Client: The target is cyclopropane-fatty-acyl-phospholipid synthase from Bacillota: MNELLNDGGISLLHCITSPANGGATNGWIEKYIFPGGYVPAVNELITNMTNEQFFIVDVESLRRHYGKTLQHWAQNFENVLEEVRKTKDERFIRMWRLYLNACAASFFTGNIDLHQFVFTKGINDTIPMTRSYMYE

The starting minibinder is: RKIKITKQGNFNFVFDEDDDDDVVVVVARRFGDTVRAYVIILSKDDTLIRREYDEDDAKKIFNNDEFEIDV

Predicted starting complex, target first:
Amino acid sequence: MNELLNDGGISLLHCITSPANGGATNGWIEKYIFPGGYVPAVNELITNMTNEQFFIVDVESLRRHYGKTLQHWAQNFENVLEEVRKTKDERFIRMWRLYLNACAASFFTGNIDLHQFVFTKGINDTIPMTRSYMYE
Amino acid sequence: RKIKITKQGNFNFVFDEDDDDDVVVVVARRFGDTVRAYVIILSKDDTLIRREYDEDDAKKIFNNDEFEIDV
């Protein structure tokens, strides 16, 4: 999931990343998790951002947070299966159950990651010098 | 029963897909001396099991090209 977010002059980018070069994506990951998708390495993102003259303020791995979130989503999906069956067939349900759990496991093992980049376009001296503002 | 898994690549395992049979996914990764592995089993009767291997078992799975999993 690649998103660009703006918040009061500070920009955020959430991007799924690979611990290996993007071209080394495992066929299973490409087939079931990111069909037809390219998963960039962190260094590729940083290079592109600096080439576009962004000032990178922070880079944080959210691997465990997203693994945990997917695990909760997988459990929630299990809790509502009867309702989902009203509109979806068993093939869809089996695919989604497998997908959610495989995604969670992929984050937990470190086969994929998600990085949050905090950056500005140009110089921004109004950003606090500590990271505490990012968590309050 | 036992299901034979053939490892593909260095970091992940790929298994046969068959809508009429059990589906087993093993997700494993080595980073330095740390190895982690999970198994996800979706049986043909729609029972779903997710299990994390301890590190010793994960190393055995990661270091073999083929291995068997009890279902």

Consultant: Every structure and outcome here is computed, and none has been confirmed by experiment.

Client: Is the R29Q, I40P variant an improvement for binding the target?

Consultant: No, it's predicted to be far worse. In the parent, binder Arg29 hydrogen-bonds to the backbone of target Gly110, and Ile40 rests against target Asn101 and Ala102. The variant has no reliable pose. Proline may disrupt the fourth strand, though either mutation could be responsible.

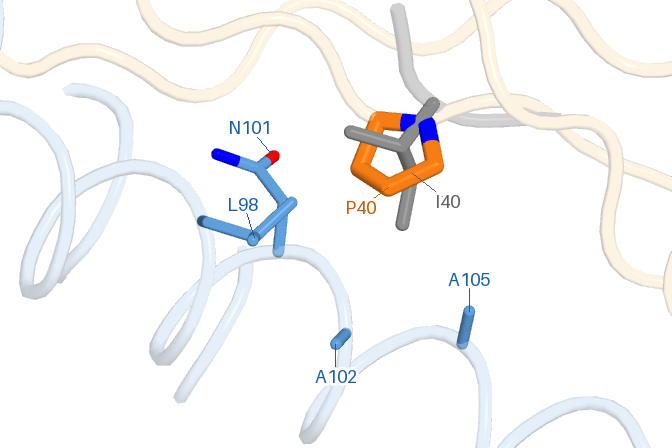
I40P laid onto the parent's pose near Leu98, Asn101, Ala102 and Ala105, with the old side chain gray, the new one orange and target residues blue. Only one of the repeated predictions is pictured each time, with dashes for its possible hydrogen bonds; the text counts only contacts that most of the models share.

Client: With E17Q and K44W, is binding tightened or loosened?

Consultant: Loosened, by the look of the prediction. Binder Glu17 forms a salt bridge with target Lys31 and a hydrogen bond with Tyr32; uncharged glutamine keeps neither, which may explain the loss. Loop position 44 only grazes target Arg94 with either side chain.

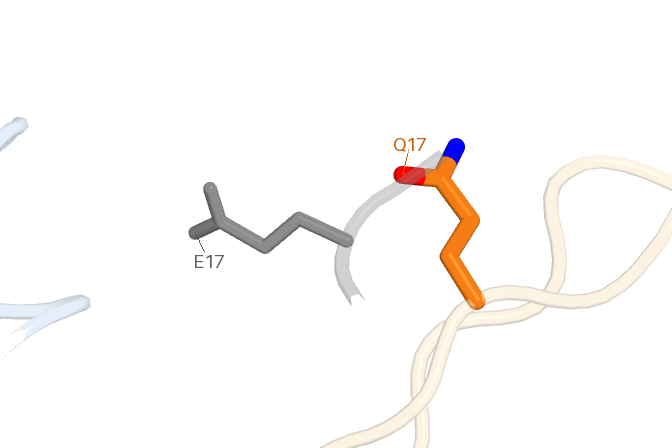
E17Q, with the old binder laid onto the new pose and no target residue close enough to draw.

Client: Tell me plainly whether N12H with R36Y helps or harms binding.

Consultant: It's predicted to harm it. Binder position 12 has no stable contact before or after, and Tyr36 leans on target Thr109 as arginine does. The contacts don't explain the decline.

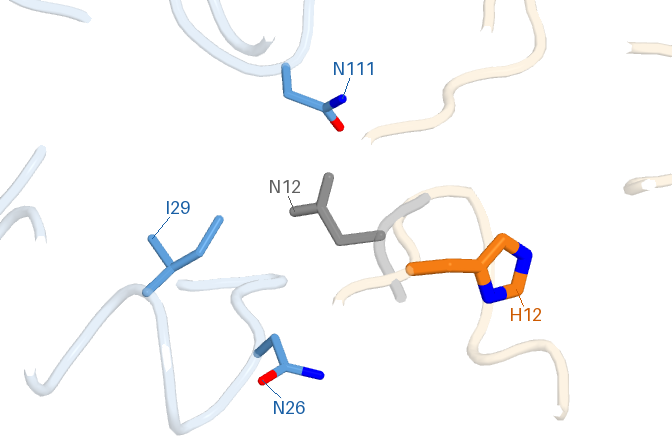
N12H near target Asn26, Ile29 and Asn111.

Client: Is L42Q with D46E deleterious to binding?

Consultant: Yes, deleterious in the prediction. Binder Gln42 retains leucine's contact with target Arg94 and adds hydrogen bonds. The longer Glu46 pairs with target Arg85 and Arg97, but gives up aspartate's salt bridge to Arg94 and backbone hydrogen bond to Arg97. The new polar contacts apparently don't compensate.

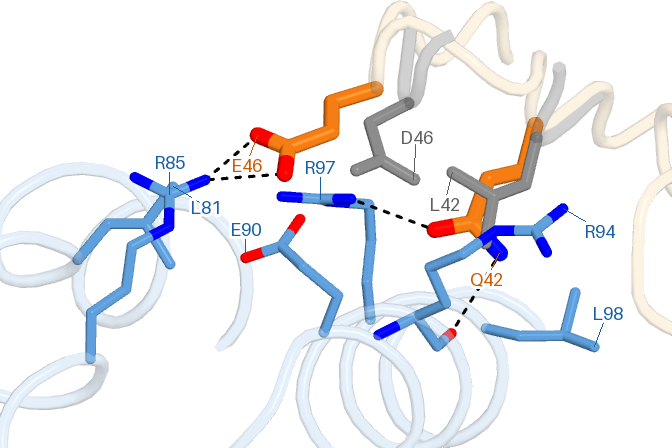
L42Q and D46E beside target Arg85, Glu90, Arg94 and Arg97.

Client: Does L48F with R50K improve on the parent?

Consultant: No, the predicted setback is large, and the pose becomes uncertain. On the parent's fifth strand, Leu48 brushes target Glu78, Arg97 and Asn101, while Arg50 lies against target Gln71. The ring may be too bulky, or lysine a poor substitute.

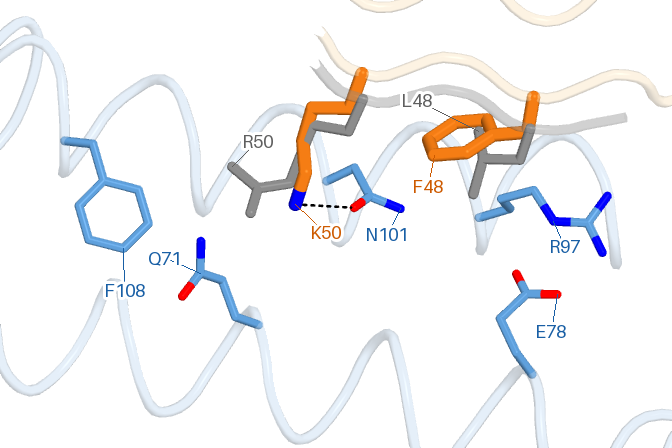
L48F and R50K near target Gln71, Glu78, Arg97 and Asn101.

Client: Do A28R and Y38F tighten or loosen binding?

Consultant: Seemingly neither, as modelled. Binder position 28 keeps its hydrogen bond to target Asn111, which uses the binder's backbone. Phe38 still covers target Ala105 and Phe108, though no longer Thr109, so tyrosine's hydroxyl looks dispensable.

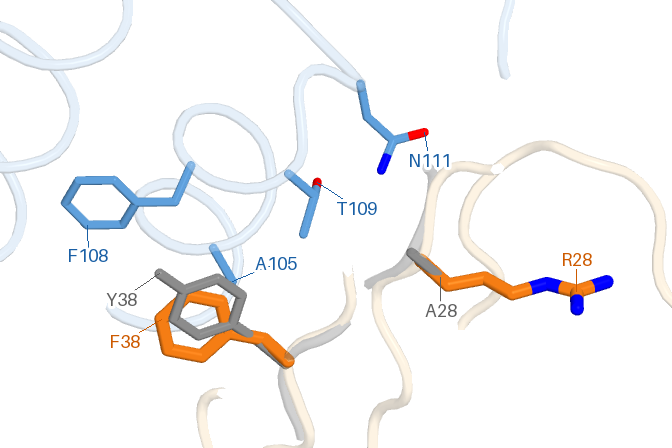
A28R and Y38F by target Ala105, Phe108, Thr109 and Asn111.

Client: Does G9L with D46K help or harm?

Consultant: It harms greatly in the prediction, leaving no dependable pose. Binder Gly9 has no lasting target contact, though its loop may need the flexibility. Lysine at 46 reverses the charge that pairs with target Arg94, so repulsion is plausible.

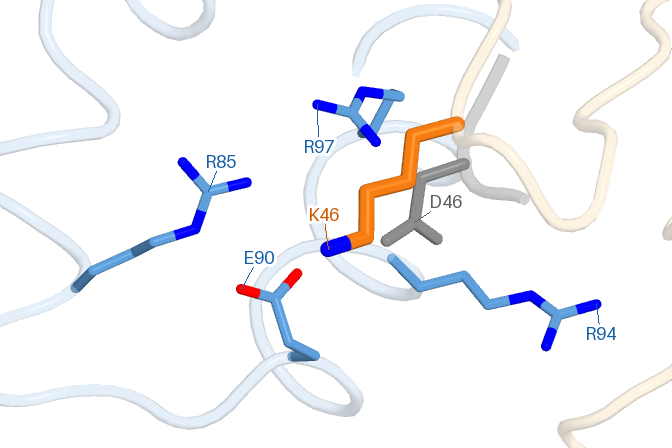
D46K among target Arg85, Glu90, Arg94 and Arg97.

Client: Are Q8K and A28G deleterious?

Consultant: No, they're predicted to be neutral. Binder position 8 stays out of steady contact, and Gly28 preserves the backbone hydrogen bond to target Asn111. That side chain seems to matter little.

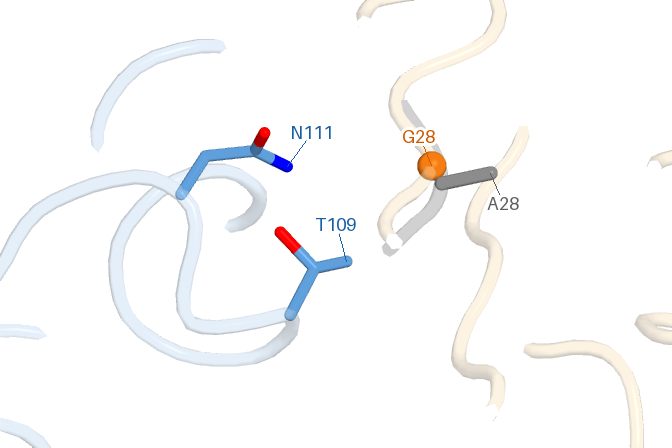
A28G beside target Thr109 and Asn111.

Client: Is D19M with L42K an improvement?

Consultant: No, a predicted step backward. Binder Met19 trades aspartate's salt bridge with target Arg91 for packing against Arg94, Met95 and Leu98. Lys42 puts positive charge beside target Arg94, where leucine packs, and binder Ser43 and Asp46 lose backbone hydrogen bonds. Repulsion may outweigh the new packing.

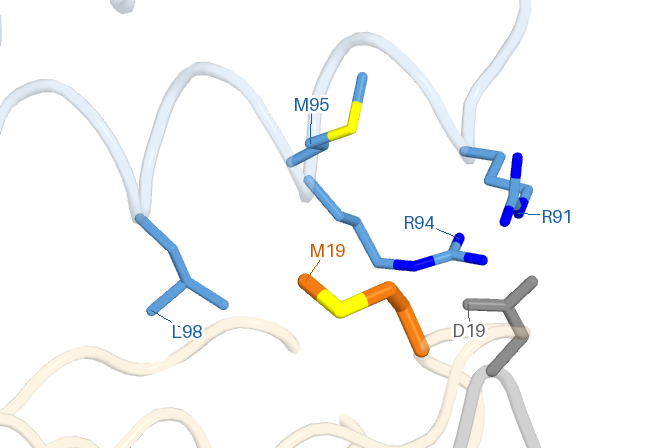
D19M near target Arg91, Arg94, Met95 and Leu98.

Client: With V27T and R29Q, is binding tighter or looser?

Consultant: About the same, in the prediction. Binder Thr27 stays on target Ala105 and adds hydrogen bonds to Thr109 and Asn111, while Gln29 loses arginine's bond to target Gly110. These may offset each other. Tolerating R29Q here also points to proline as the first step's problem.

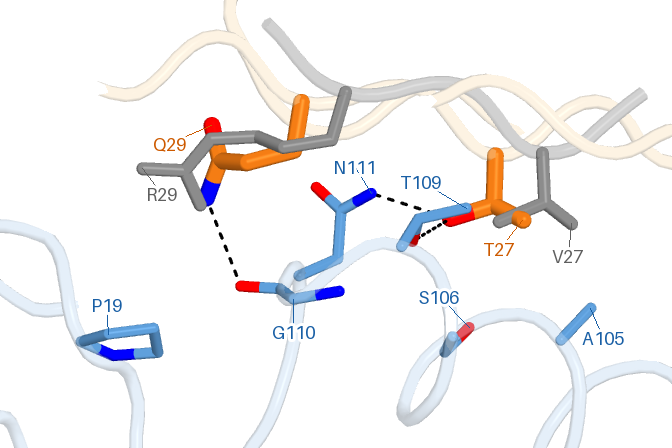
V27T and R29Q along target Ala105, Ser106, Thr109, Gly110 and Asn111.

Client: Plainly, does V14T with I40Y help or harm?

Consultant: It's predicted to harm badly, with no trustworthy pose. Binder Val14 makes no steady target contact, but Ile40 sits on the target helix at Asn101 and Ala102, where tyrosine may not fit. An effect of V14T on the fold remains possible.

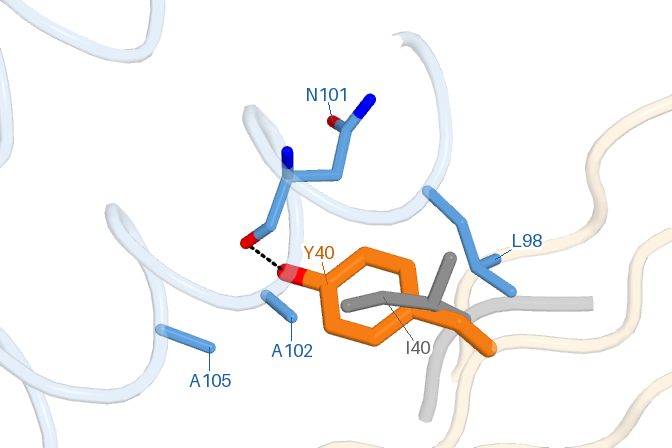
I40Y against target Leu98, Asn101, Ala102 and Ala105.

Client: Is E17D with L42Y deleterious?

Consultant: Yes, severely so in the prediction, and the pose is unresolved. The shorter binder Asp17 might not reach target Lys31, and Tyr42 might crowd target Arg94. All three replacements of Leu42 accompany losses, though always alongside another mutation.

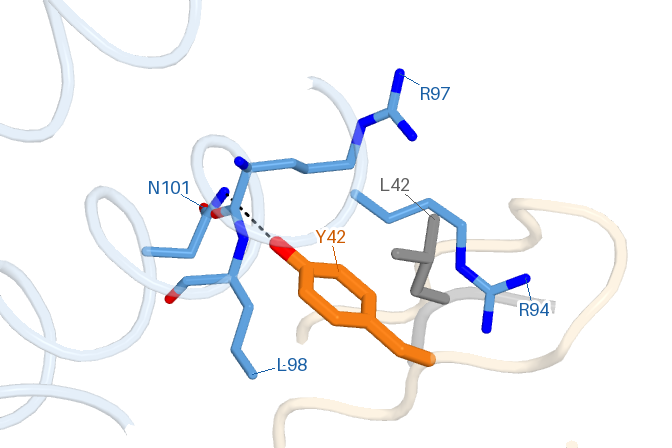
L42Y near target Arg94, Arg97, Leu98 and Asn101.

Client: Do V14A and L48R improve on the parent?

Consultant: No, predicted binding falls sharply, without a credible pose. Binder Arg48 would bring a long, charged side chain near target Arg97, where leucine touches lightly. Alternatively, losing Val14 could weaken the binder's second strand.

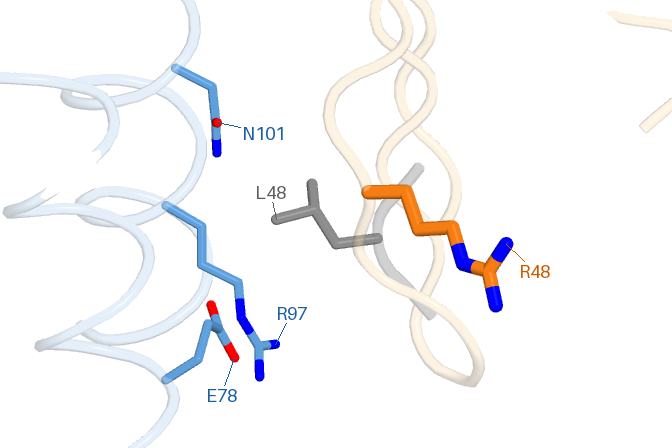
L48R near target Glu78, Arg97 and Asn101.

Client: Do V25I and R29N tighten or loosen binding?

Consultant: They tighten it, by the look of the prediction, and this becomes the parent. Binder Ile25, one carbon larger, settles onto target Leu98, which valine only skims. The compact Asn29 hydrogen-bonds to the backbone of target Thr109 as well as Gly110. Either could contribute.

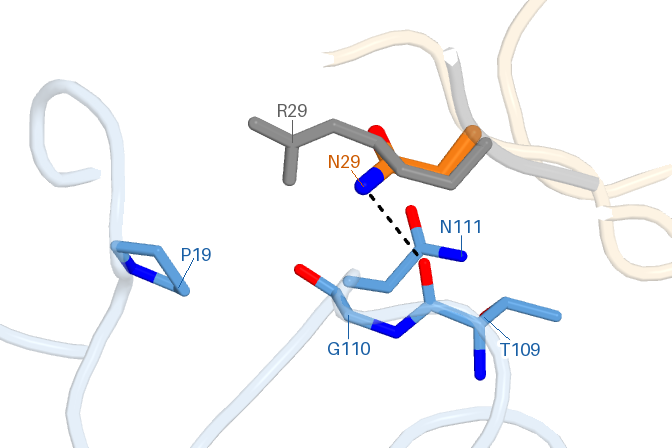
R29N beside target Pro19, Thr109, Gly110 and Asn111.

Client: Does V23L with A28K help or harm?

Consultant: Neither, really, as modelled. Binder Leu23 meets target Leu98 as valine does, and Lys28 retains the backbone bond to target Asn111. The extra bulk brings no apparent benefit.

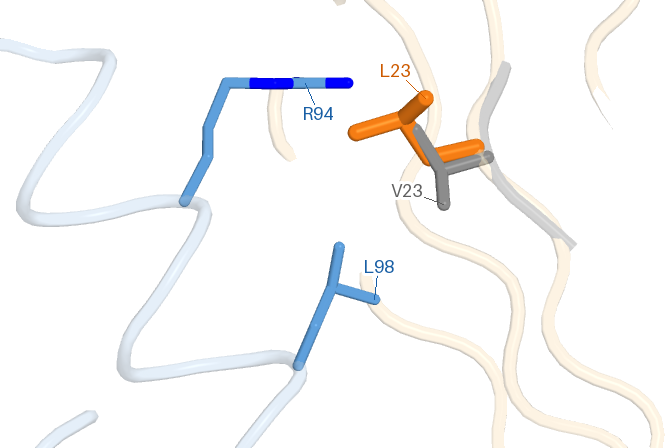
V23L near target Arg94 and Leu98.

Client: Is N29R with L48I deleterious?

Consultant: Yes, strongly deleterious in the prediction. Binder Arg29 loses asparagine's bonds to the backbone of target Thr109 and Gly110. Position 48 shifts from target Glu78 to Arg97, and backbone bonds from binder Asp21, Ser43 and Asp46 disappear. Both ends of the interface seem disturbed.

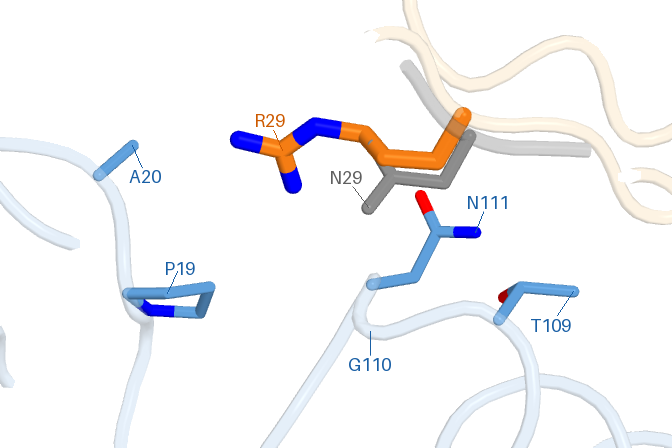
N29R near target Pro19, Thr109, Gly110 and Asn111.

Client: Is the Q8K, D21G variant an improvement?

Consultant: Yes, a predicted improvement, and both mutations carry forward. Binder Lys8, like glutamine, has no stable contact, and Gly21 only brushes target Arg94, to which Asp21 makes a backbone hydrogen bond. Q8K appeared in a neutral pair earlier, so D21G is the likelier cause, but the contacts don't explain the gain.

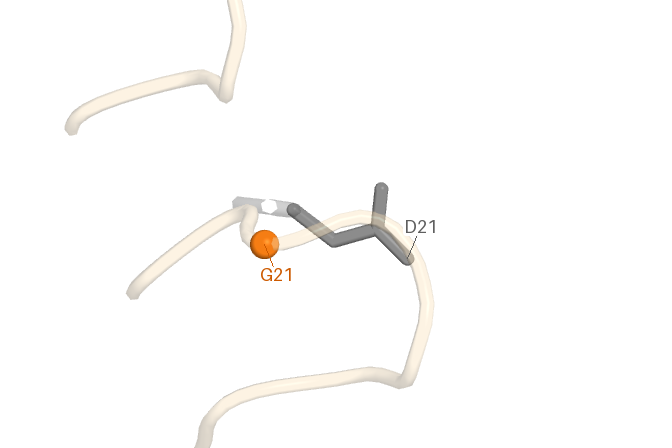
D21G, with no target residue close enough to draw.

Client: With T6D and N29R, is binding tightened or loosened?

Consultant: Loosened, the prediction suggests. Binder position 6 has no steady contact either way. Arg29 bonds to the backbone of target Gly110 but not Thr109, and binder Asn12 loses its contacts with target Trp28 and Asn111. Both returns to arginine accompany losses, suggesting asparagine suits this site better.

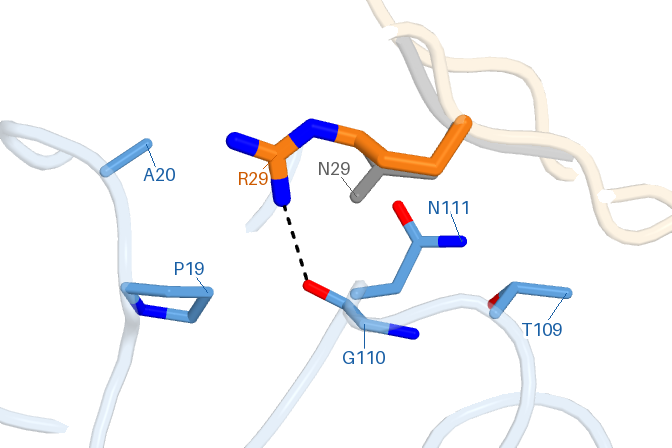
N29R by target Ala20, Thr109, Gly110 and Asn111.

Client: Tell me whether F11S with Y38V helps or harms.

Consultant: It's predicted to help, so both are kept. Binder loop position 11 has no stable contact before or after. Val38 touches target Ala105 and Phe108, whereas this parent's tyrosine reaches only Ala105. Binder Arg36 gains packing and a backbone hydrogen bond with target Phe108, although it nears the like-charged Arg63, and binder Arg50 loses bonds to target Gln75 and Asn101. The smaller valine may let the sheet sit closer, but F11S could share the credit.

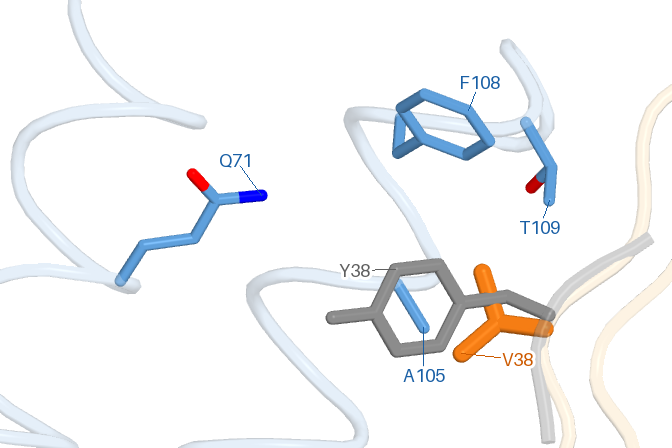
Y38V near target Gln71, Ala105, Phe108 and Thr109.

Client: Which design is best overall?

Consultant: The one carrying Q8K, F11S, D21G, V25I, R29N and Y38V, predicted to bind far better than the start, with a confident interface: RKIKITKKGNSNFVFDEDDDGDVVIVVANRFGDTVRAVVIILSKDDTLIRREYDEDDAKKIFNNDEFEIDV

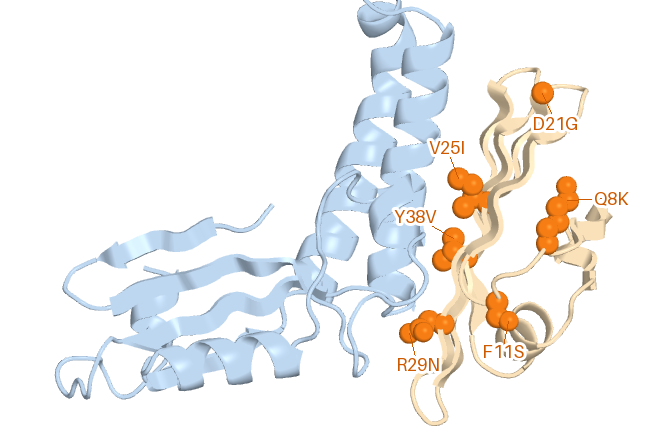
The final complex, with the target pale blue, the binder pale orange and side chains that differ from the start as orange spheres.

Client: What does this target want from a binder?

Consultant: The predictions favor a sheet presenting modest aliphatic side chains to the target's helical face. Binder Val23, Ile25 and Leu42 surround target Leu98, Ile40 covers target Asn101 and Ala102, and Val27 and Val38 meet target Ala105. Binder Phe13 adds aromatic packing against target Trp28 and Tyr32.

Polar contacts hold the ends. At one, the predictions favor binder Asn29 bonding to the backbone of target Thr109 and Gly110, with Arg36 on target Phe108. At the other, they favor the acidic binder Asp46 between target Arg85 and Arg94. Binder position 28 works through its backbone and accepts varied side chains.

They disfavor proline or tyrosine at binder position 40, positive charge at 42 or 46, and replacing Leu42, Leu48, Val14 or Glu17. Every mutation came paired with another, so these individual preferences remain inferences.